Mutating a nanobody against a DUF1987 domain

A phenylalanine stands on one strand of the target, with side chains from both the loops and the framework of a designed nanobody gathered around its ring. The target is a DUF1987 domain-containing protein from a Bacteroidales bacterium. All structures here are models, and calculation rather than measurement decides whether a mutation strengthens binding, weakens it or leaves it alone.

Target sequence: MNNLFVDATSITPRVEFSKHENIFRIEGKSLPEDVKNFYLPLIQWFDQYKLDPNPTTNLFIDLEYFNTSSSKMILIILNKIRDIQKNGYQVLVIWSYPPHDVEIEESGEEFAELLNIPFQFISKS

Starting nanobody sequence: QVQLVETGGGLVQPGGSLRLSCTASGFSISNLIATWYRQAPGKQRELVAVINSDGDETNYTDSVRGRFTISRDNTKNMVYLQMNSLKPEDTAVYYCNVLSSSSWGQGTQVTVSS

Residues are numbered sequentially along each chain, without an antibody numbering scheme. The phenylalanine is target F60. At the start, the nanobody's CDR2 loop lies along the target's C-terminal stretch, Q120 to S125, while CDR3 meets the strand carrying target R25 and E27. Every mutation is in the nanobody. Each variant is made from, and compared with, the best design so far, called the reference.

1. I33L+S53D changes two loops at once. I33 in CDR1 packs on target I122, and S53 in CDR2 hydrogen-bonds to the backbone of target S125. The pair is computed to be favorable and becomes the reference. L33 rests against target F60 and K124. D53 keeps the backbone bond, adds another hydrogen bond to S125 and packs on K124, whose positive charge may suit an acidic neighbor. Elsewhere, nanobody E57 and W104 gain hydrogen bonds to target S123 and E21, respectively. Neither mutation can be credited separately.

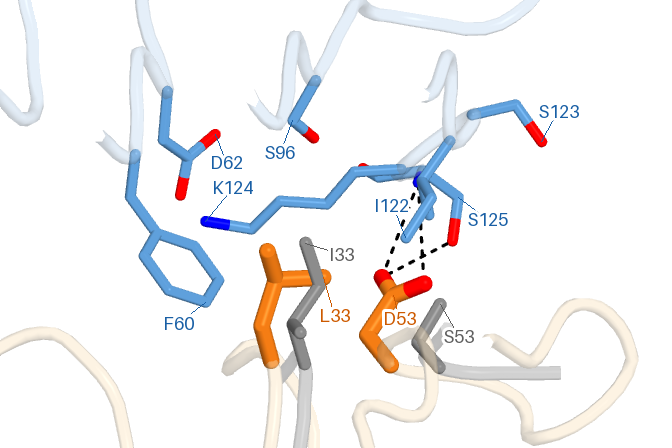
I33L+S53D near target F60, I122, K124 and S125, with old side chains in gray, new ones in orange and target residues in blue. Only one of the repeated predictions is pictured each time, with dashes for its possible hydrogen bonds; a bond that most other predictions lack is treated as absent in the text.

2. N31Q lengthens a CDR1 amide at a position that makes a backbone hydrogen bond with target K124. Predicted affinity is essentially unchanged, and the reference stays. Q31 makes the same bond, which probably depends little on side-chain length.

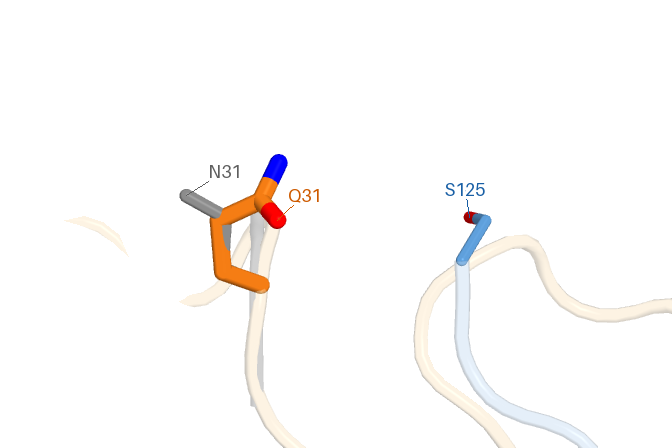
N31Q with target S125.

3. N97L replaces a CDR3 asparagine that hydrogen-bonds to target R25. The calculation strongly disfavors it. L97 only grazes target I23 and R25, and packing is lost between nanobody L33 and target F60, nanobody Y37 and target I23, and nanobody L99 and target E27. Leucine is close to asparagine in size but cannot accept a hydrogen bond from arginine, and losing that link may loosen the surrounding interface.

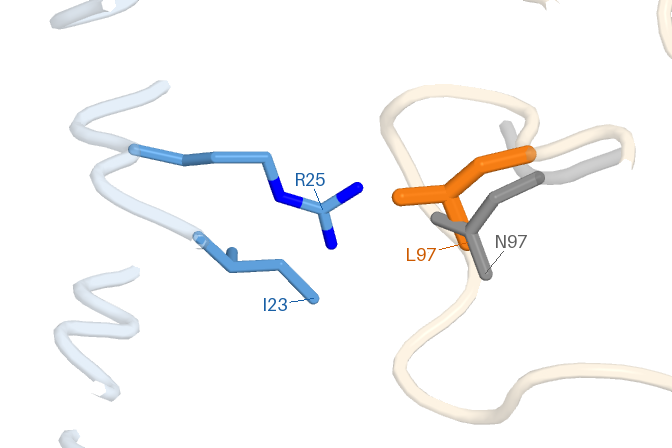
N97L beside target I23 and R25.

4. S101T adds a methyl group to a CDR3 serine that lightly brushes target R14, E16 and R25. The predicted effect is positive, and T101 is carried forward. Threonine touches the same residues just as lightly, while nanobody V98 loses its backbone bond to target R25 and nanobody L99 its packing on target D62. These contacts do not explain the gain.

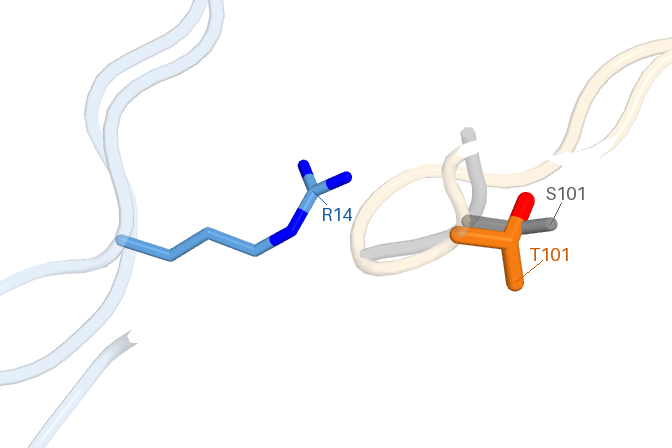
S101T with target R14.

5. S102F puts an aromatic ring in place of a CDR3 serine that hydrogen-bonds to target R14. Predicted affinity is much lower. The model no longer places the nanobody with confidence, so new contacts cannot be read from it. Loss of the hydroxyl is a plausible cause, perhaps compounded by the ring's bulk.

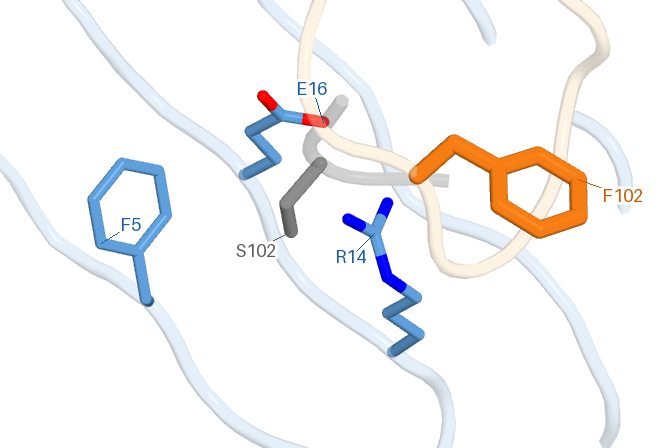
S102F among target F5, R14 and E16.

6. D53Y+N97Q alters both CDR2 and CDR3. D53 packs on target K124 and S125 and bonds to the S125 backbone, while N97 bonds to target R25. The combination is computed to be highly unfavorable, with no reliable binding geometry. Tyrosine removes a charge and adds bulk, and glutamine pushes the amide farther out, but this variant cannot apportion the blame.

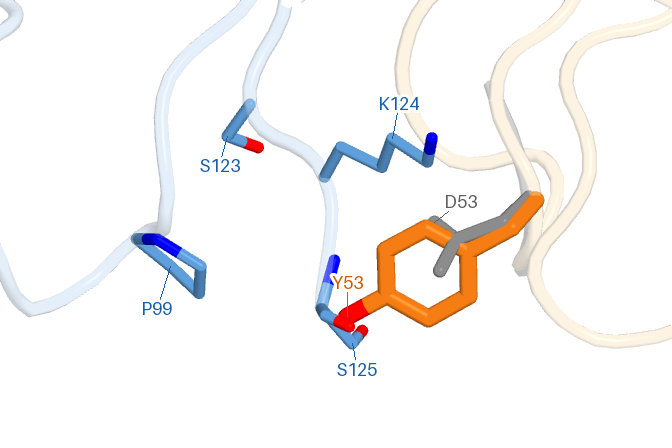
D53Y, overlaid on the reference pose, near target S123, K124 and S125.

7. E57G removes a CDR2 side chain that packs on target I122 and S123 and hydrogen-bonds to S123, including its backbone. The predicted effect is strongly negative. G57 keeps no consistent contact with the target. The glutamate seems to help fasten CDR2 to the C-terminal strand, and glycine may also make the loop too flexible.

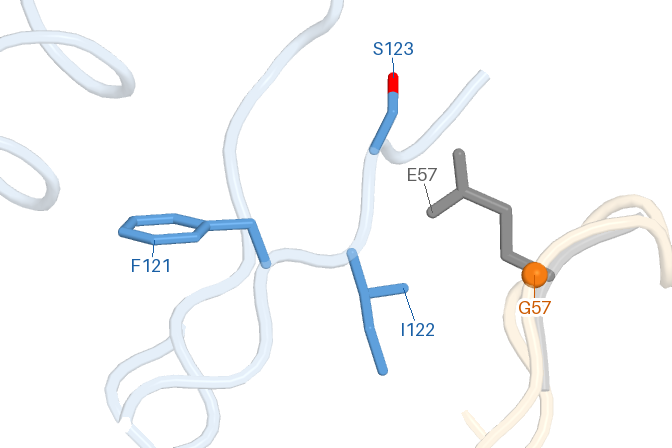
E57G alongside target F121, I122 and S123.

8. L99E introduces an acid where a CDR3 leucine packs on target R25, E27 and F60. This variant is heavily disfavored by the calculation, which finds no dependable pose. Although R25 might look like a salt-bridge partner, target E27 and D62 are also nearby. A carboxylate would probably be repelled by them and would cover the F60 ring poorly.

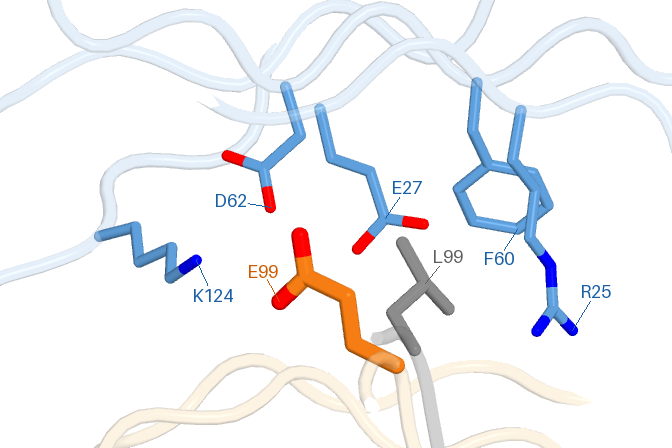
L99E, overlaid on the reference pose, with target R25, E27, F60 and D62.

9. D53W exchanges the CDR2 aspartate, which lies against target K124 and S125 and bonds to the S125 backbone, for tryptophan. Predicted affinity falls sharply, and the nanobody's placement becomes uncertain. A large indole probably cannot reproduce the close polar contacts that serine and aspartate make at the end of the target chain.

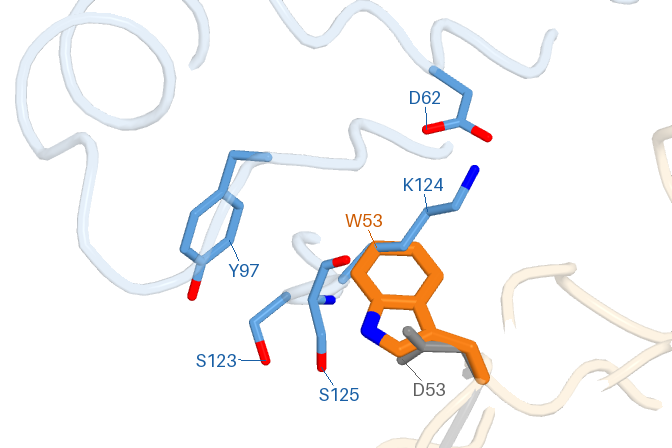
D53W, overlaid on the reference pose, near target D62, Y97, K124 and S125.

10. V50K swaps in a lysine for the CDR2 valine that packs on target F60 and I122. The mutation is computed to be very unfavorable, and no convincing complex emerges. Both target partners are nonpolar, so a long, charged side chain would likely have to give up its surrounding water with little in return.

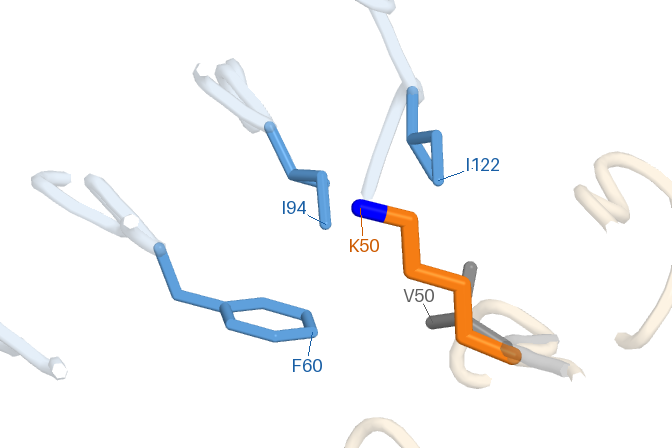
V50K, overlaid on the reference pose, with target F60, I94 and I122.

11. N97Y tries tyrosine at the CDR3 position that hydrogen-bonds to target R25. The predicted effect is large and negative. Y97 bonds to target E16 and packs on target I23, and nanobody N59 gains a bond to target Q120. However, the bond from position 97 to R25 disappears, as do nanobody L99's packing on target F60 and nanobody S102's bond to target R14. As with leucine, giving up the R25 link seems to unsettle CDR3, and the new contacts do not compensate.

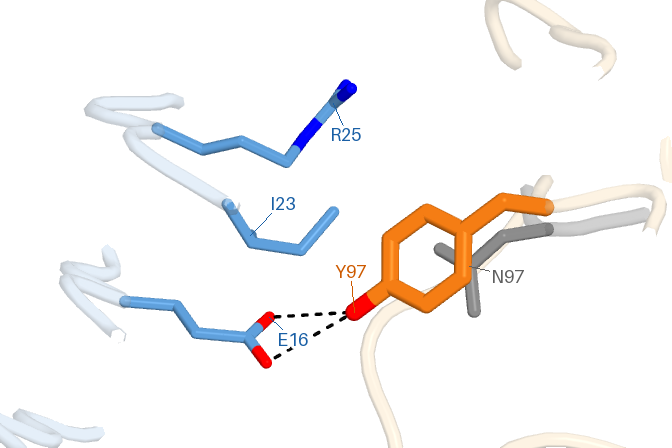
N97Y among target E16, I23 and R25.

12. S102V places a small hydrophobic residue where the CDR3 serine bonds to target R14. The calculation disfavors it by a wide margin. V102 packs on target F5 instead, and nanobody N59 gains a bond to target Q120. Since valine and phenylalanine both fare badly, the missing hydroxyl is a likelier explanation than ring size alone.

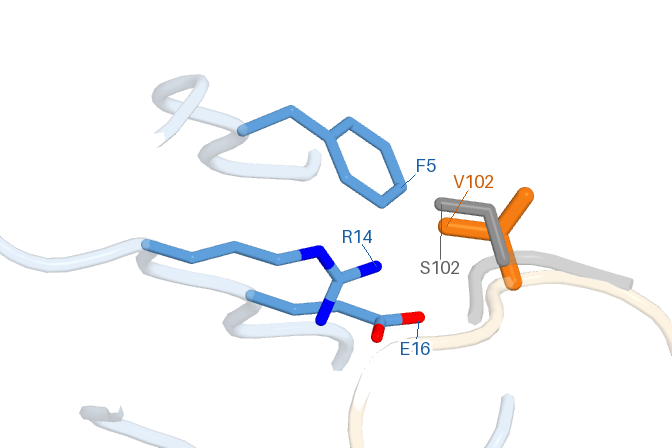
S102V with target F5, R14 and E16.

13. N31Q is now made in the reference containing T101, where N31 only skims target K124. The calculation is again indifferent, and the mutation is not kept. Q31 has the same faint contact, consistent with a position at the rim of the interface.

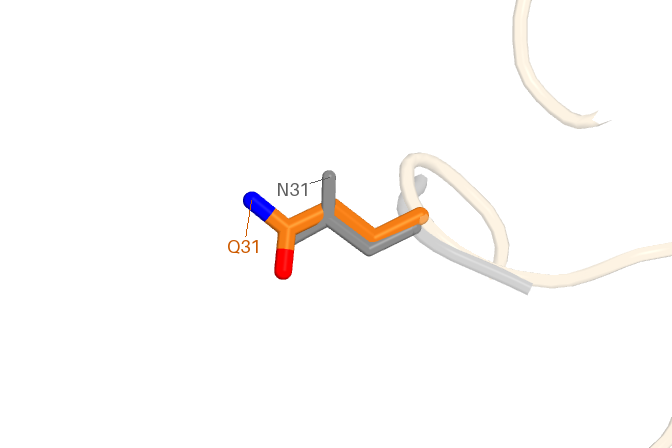
N31Q, with no target residue close enough to be drawn.

14. D53Y appears on its own, replacing the aspartate that packs on target K124 and S125 and bonds to the S125 backbone. Predicted affinity is far lower, and the model settles on no trustworthy pose. Together with tryptophan, this suggests that position 53 does not accommodate large aromatic residues. D53Y alone could also account for the result of variant 6, leaving the effect of N97Q unknown.

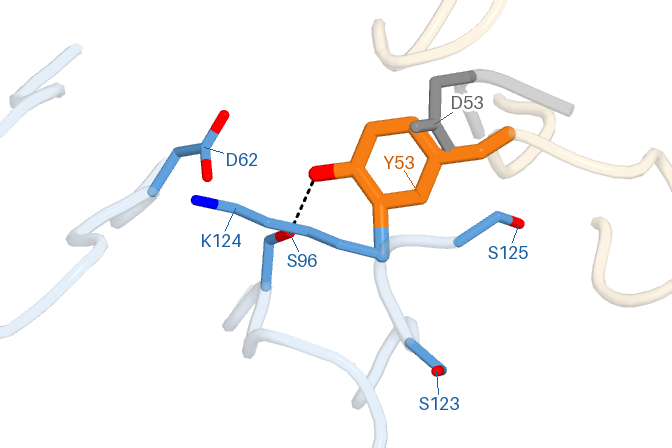
D53Y near target D62, S96, K124 and S125.

15. N52D converts an amide to an acid at a CDR2 position that packs on target I122 and hydrogen-bonds to the backbone of target S123. The predicted effect is severely negative, and the binding mode is left undefined. Aspartate has nearly the same shape but lacks the amide's hydrogen-bond donor, which the target backbone may need. Its charge could also clash with nanobody D53, D54 and E57.

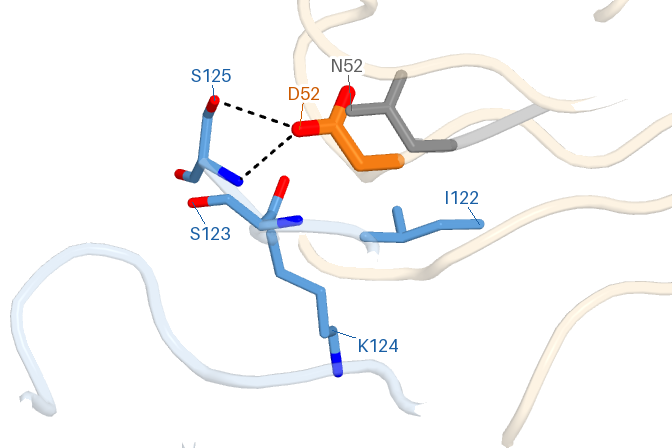
N52D along target I122, S123, K124 and S125.

16. L33Q makes a polar residue of the CDR1 leucine that packs on target F60 and K124. It is computed to be deeply unfavorable, with no well-determined pose. Isoleucine and leucine both find packing partners here, so the position probably needs a nonpolar side chain against surfaces such as the F60 ring and the hydrocarbon stem of K124.

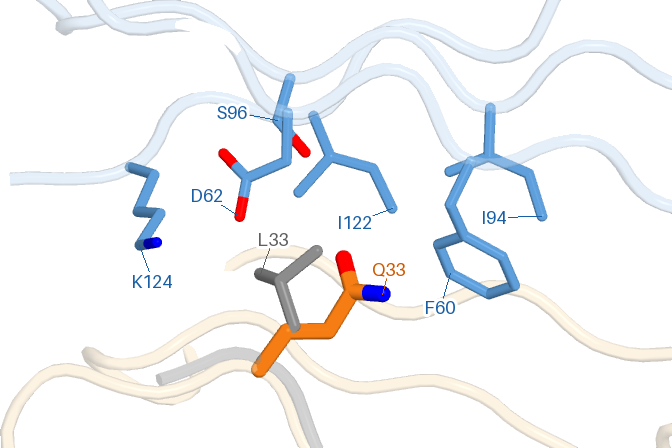
L33Q, overlaid on the reference pose, with target F60, I94, I122 and K124.

17. N59H substitutes histidine for a CDR2 asparagine that packs on target Q120. The calculation favors it, and this variant becomes the reference. H59 keeps that packing, hydrogen-bonds to Q120 and reaches target L92, although nanobody D53 stops packing on target S125. The imidazole may suit this mixed patch by offering a flat face to the leucine and a polar nitrogen to the glutamine.

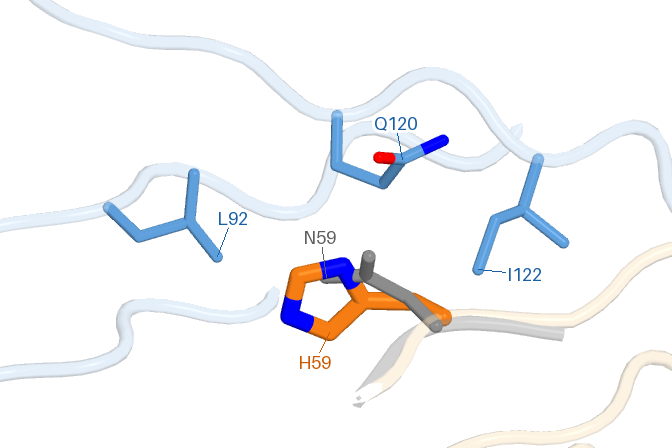
N59H with target L92, Q120 and I122.

18. V50W+D53W introduces two tryptophans into CDR2. V50 packs on target F60 and I122, while D53 packs on target K124 and hydrogen-bonds to target S125. Predicted affinity drops steeply, and the complex cannot be modelled confidently. Crowding is a reasonable guess, but D53W was already strongly disfavored alone, so the effect of V50W remains open.

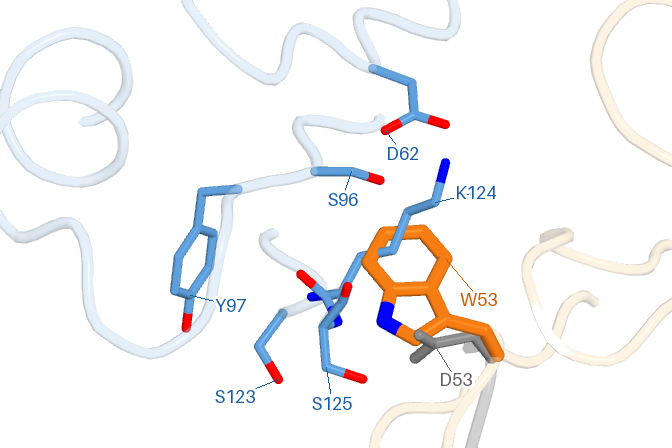
D53W, overlaid on the reference pose, near target D62, Y97, K124 and S125.

19. T58Q lengthens a CDR2 residue that makes only glancing contact with target Q120. The predicted effect is neutral, so the reference is retained. Q58 engages Q120 no more closely, suggesting that this side chain contributes little to the interface.

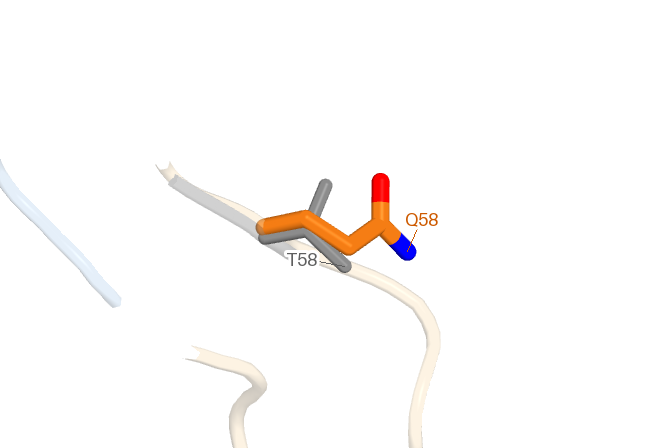
T58Q, with no target residue near enough to be shown.

The best design overall is variant 17, which carries I33L+S53D+N59H+S101T. Its predicted affinity is far higher than that of the starting nanobody, and its interface is modelled with confidence.

Final nanobody sequence: QVQLVETGGGLVQPGGSLRLSCTASGFSISNLLATWYRQAPGKQRELVAVINDDGDETHYTDSVRGRFTISRDNTKNMVYLQMNSLKPEDTAVYYCNVLSTSSWGQGTQVTVSS

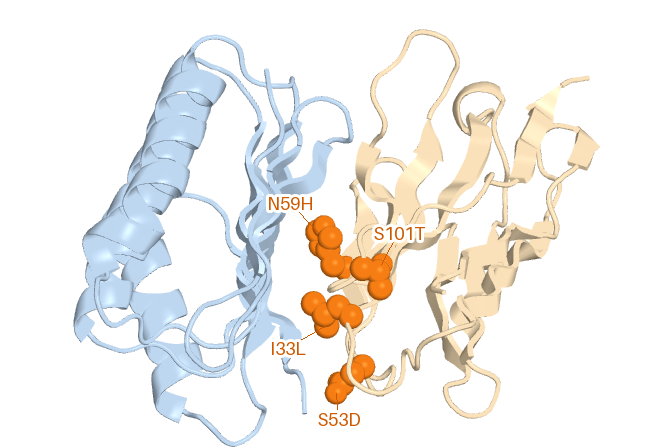
The final complex, with the target in pale blue, the nanobody in pale orange and side chains that differ from the start as orange spheres.

The predictions favor a binder with a nonpolar center and precisely placed polar groups around it. In the final model, nanobody T35, L47, V50 and L99 cover target F60, with V50 also meeting target I122 and nanobody L33 resting on target K124. Positions 33, 50 and 99 appear to need aliphatic side chains, since the polar or charged replacement tried at each is strongly disfavored.

Along the target's C-terminal stretch, the calculations favor an amide at nanobody position 52, a small polar residue such as aspartate at 53, glutamate at 57 and histidine at 59. Together these hydrogen-bond to target Q120, S123 and S125. In CDR3, they favor asparagine at 97 for target R25, serine at 102 for target R14, and threonine at 101 for reasons that remain unclear. Nanobody framework residues Y37, Q44, R45 and W104 add contacts around target E21 to R25 and N54, but their importance is untested.

Nanobody positions 31 and 58 tolerate glutamine without predicted benefit. The changes to avoid, by these predictions, are charge against target F60, aromatic bulk at nanobody position 53, an acid at 52, glycine at 57, and hydrophobic or aromatic replacements for the residues that bond to the target's R14 and R25.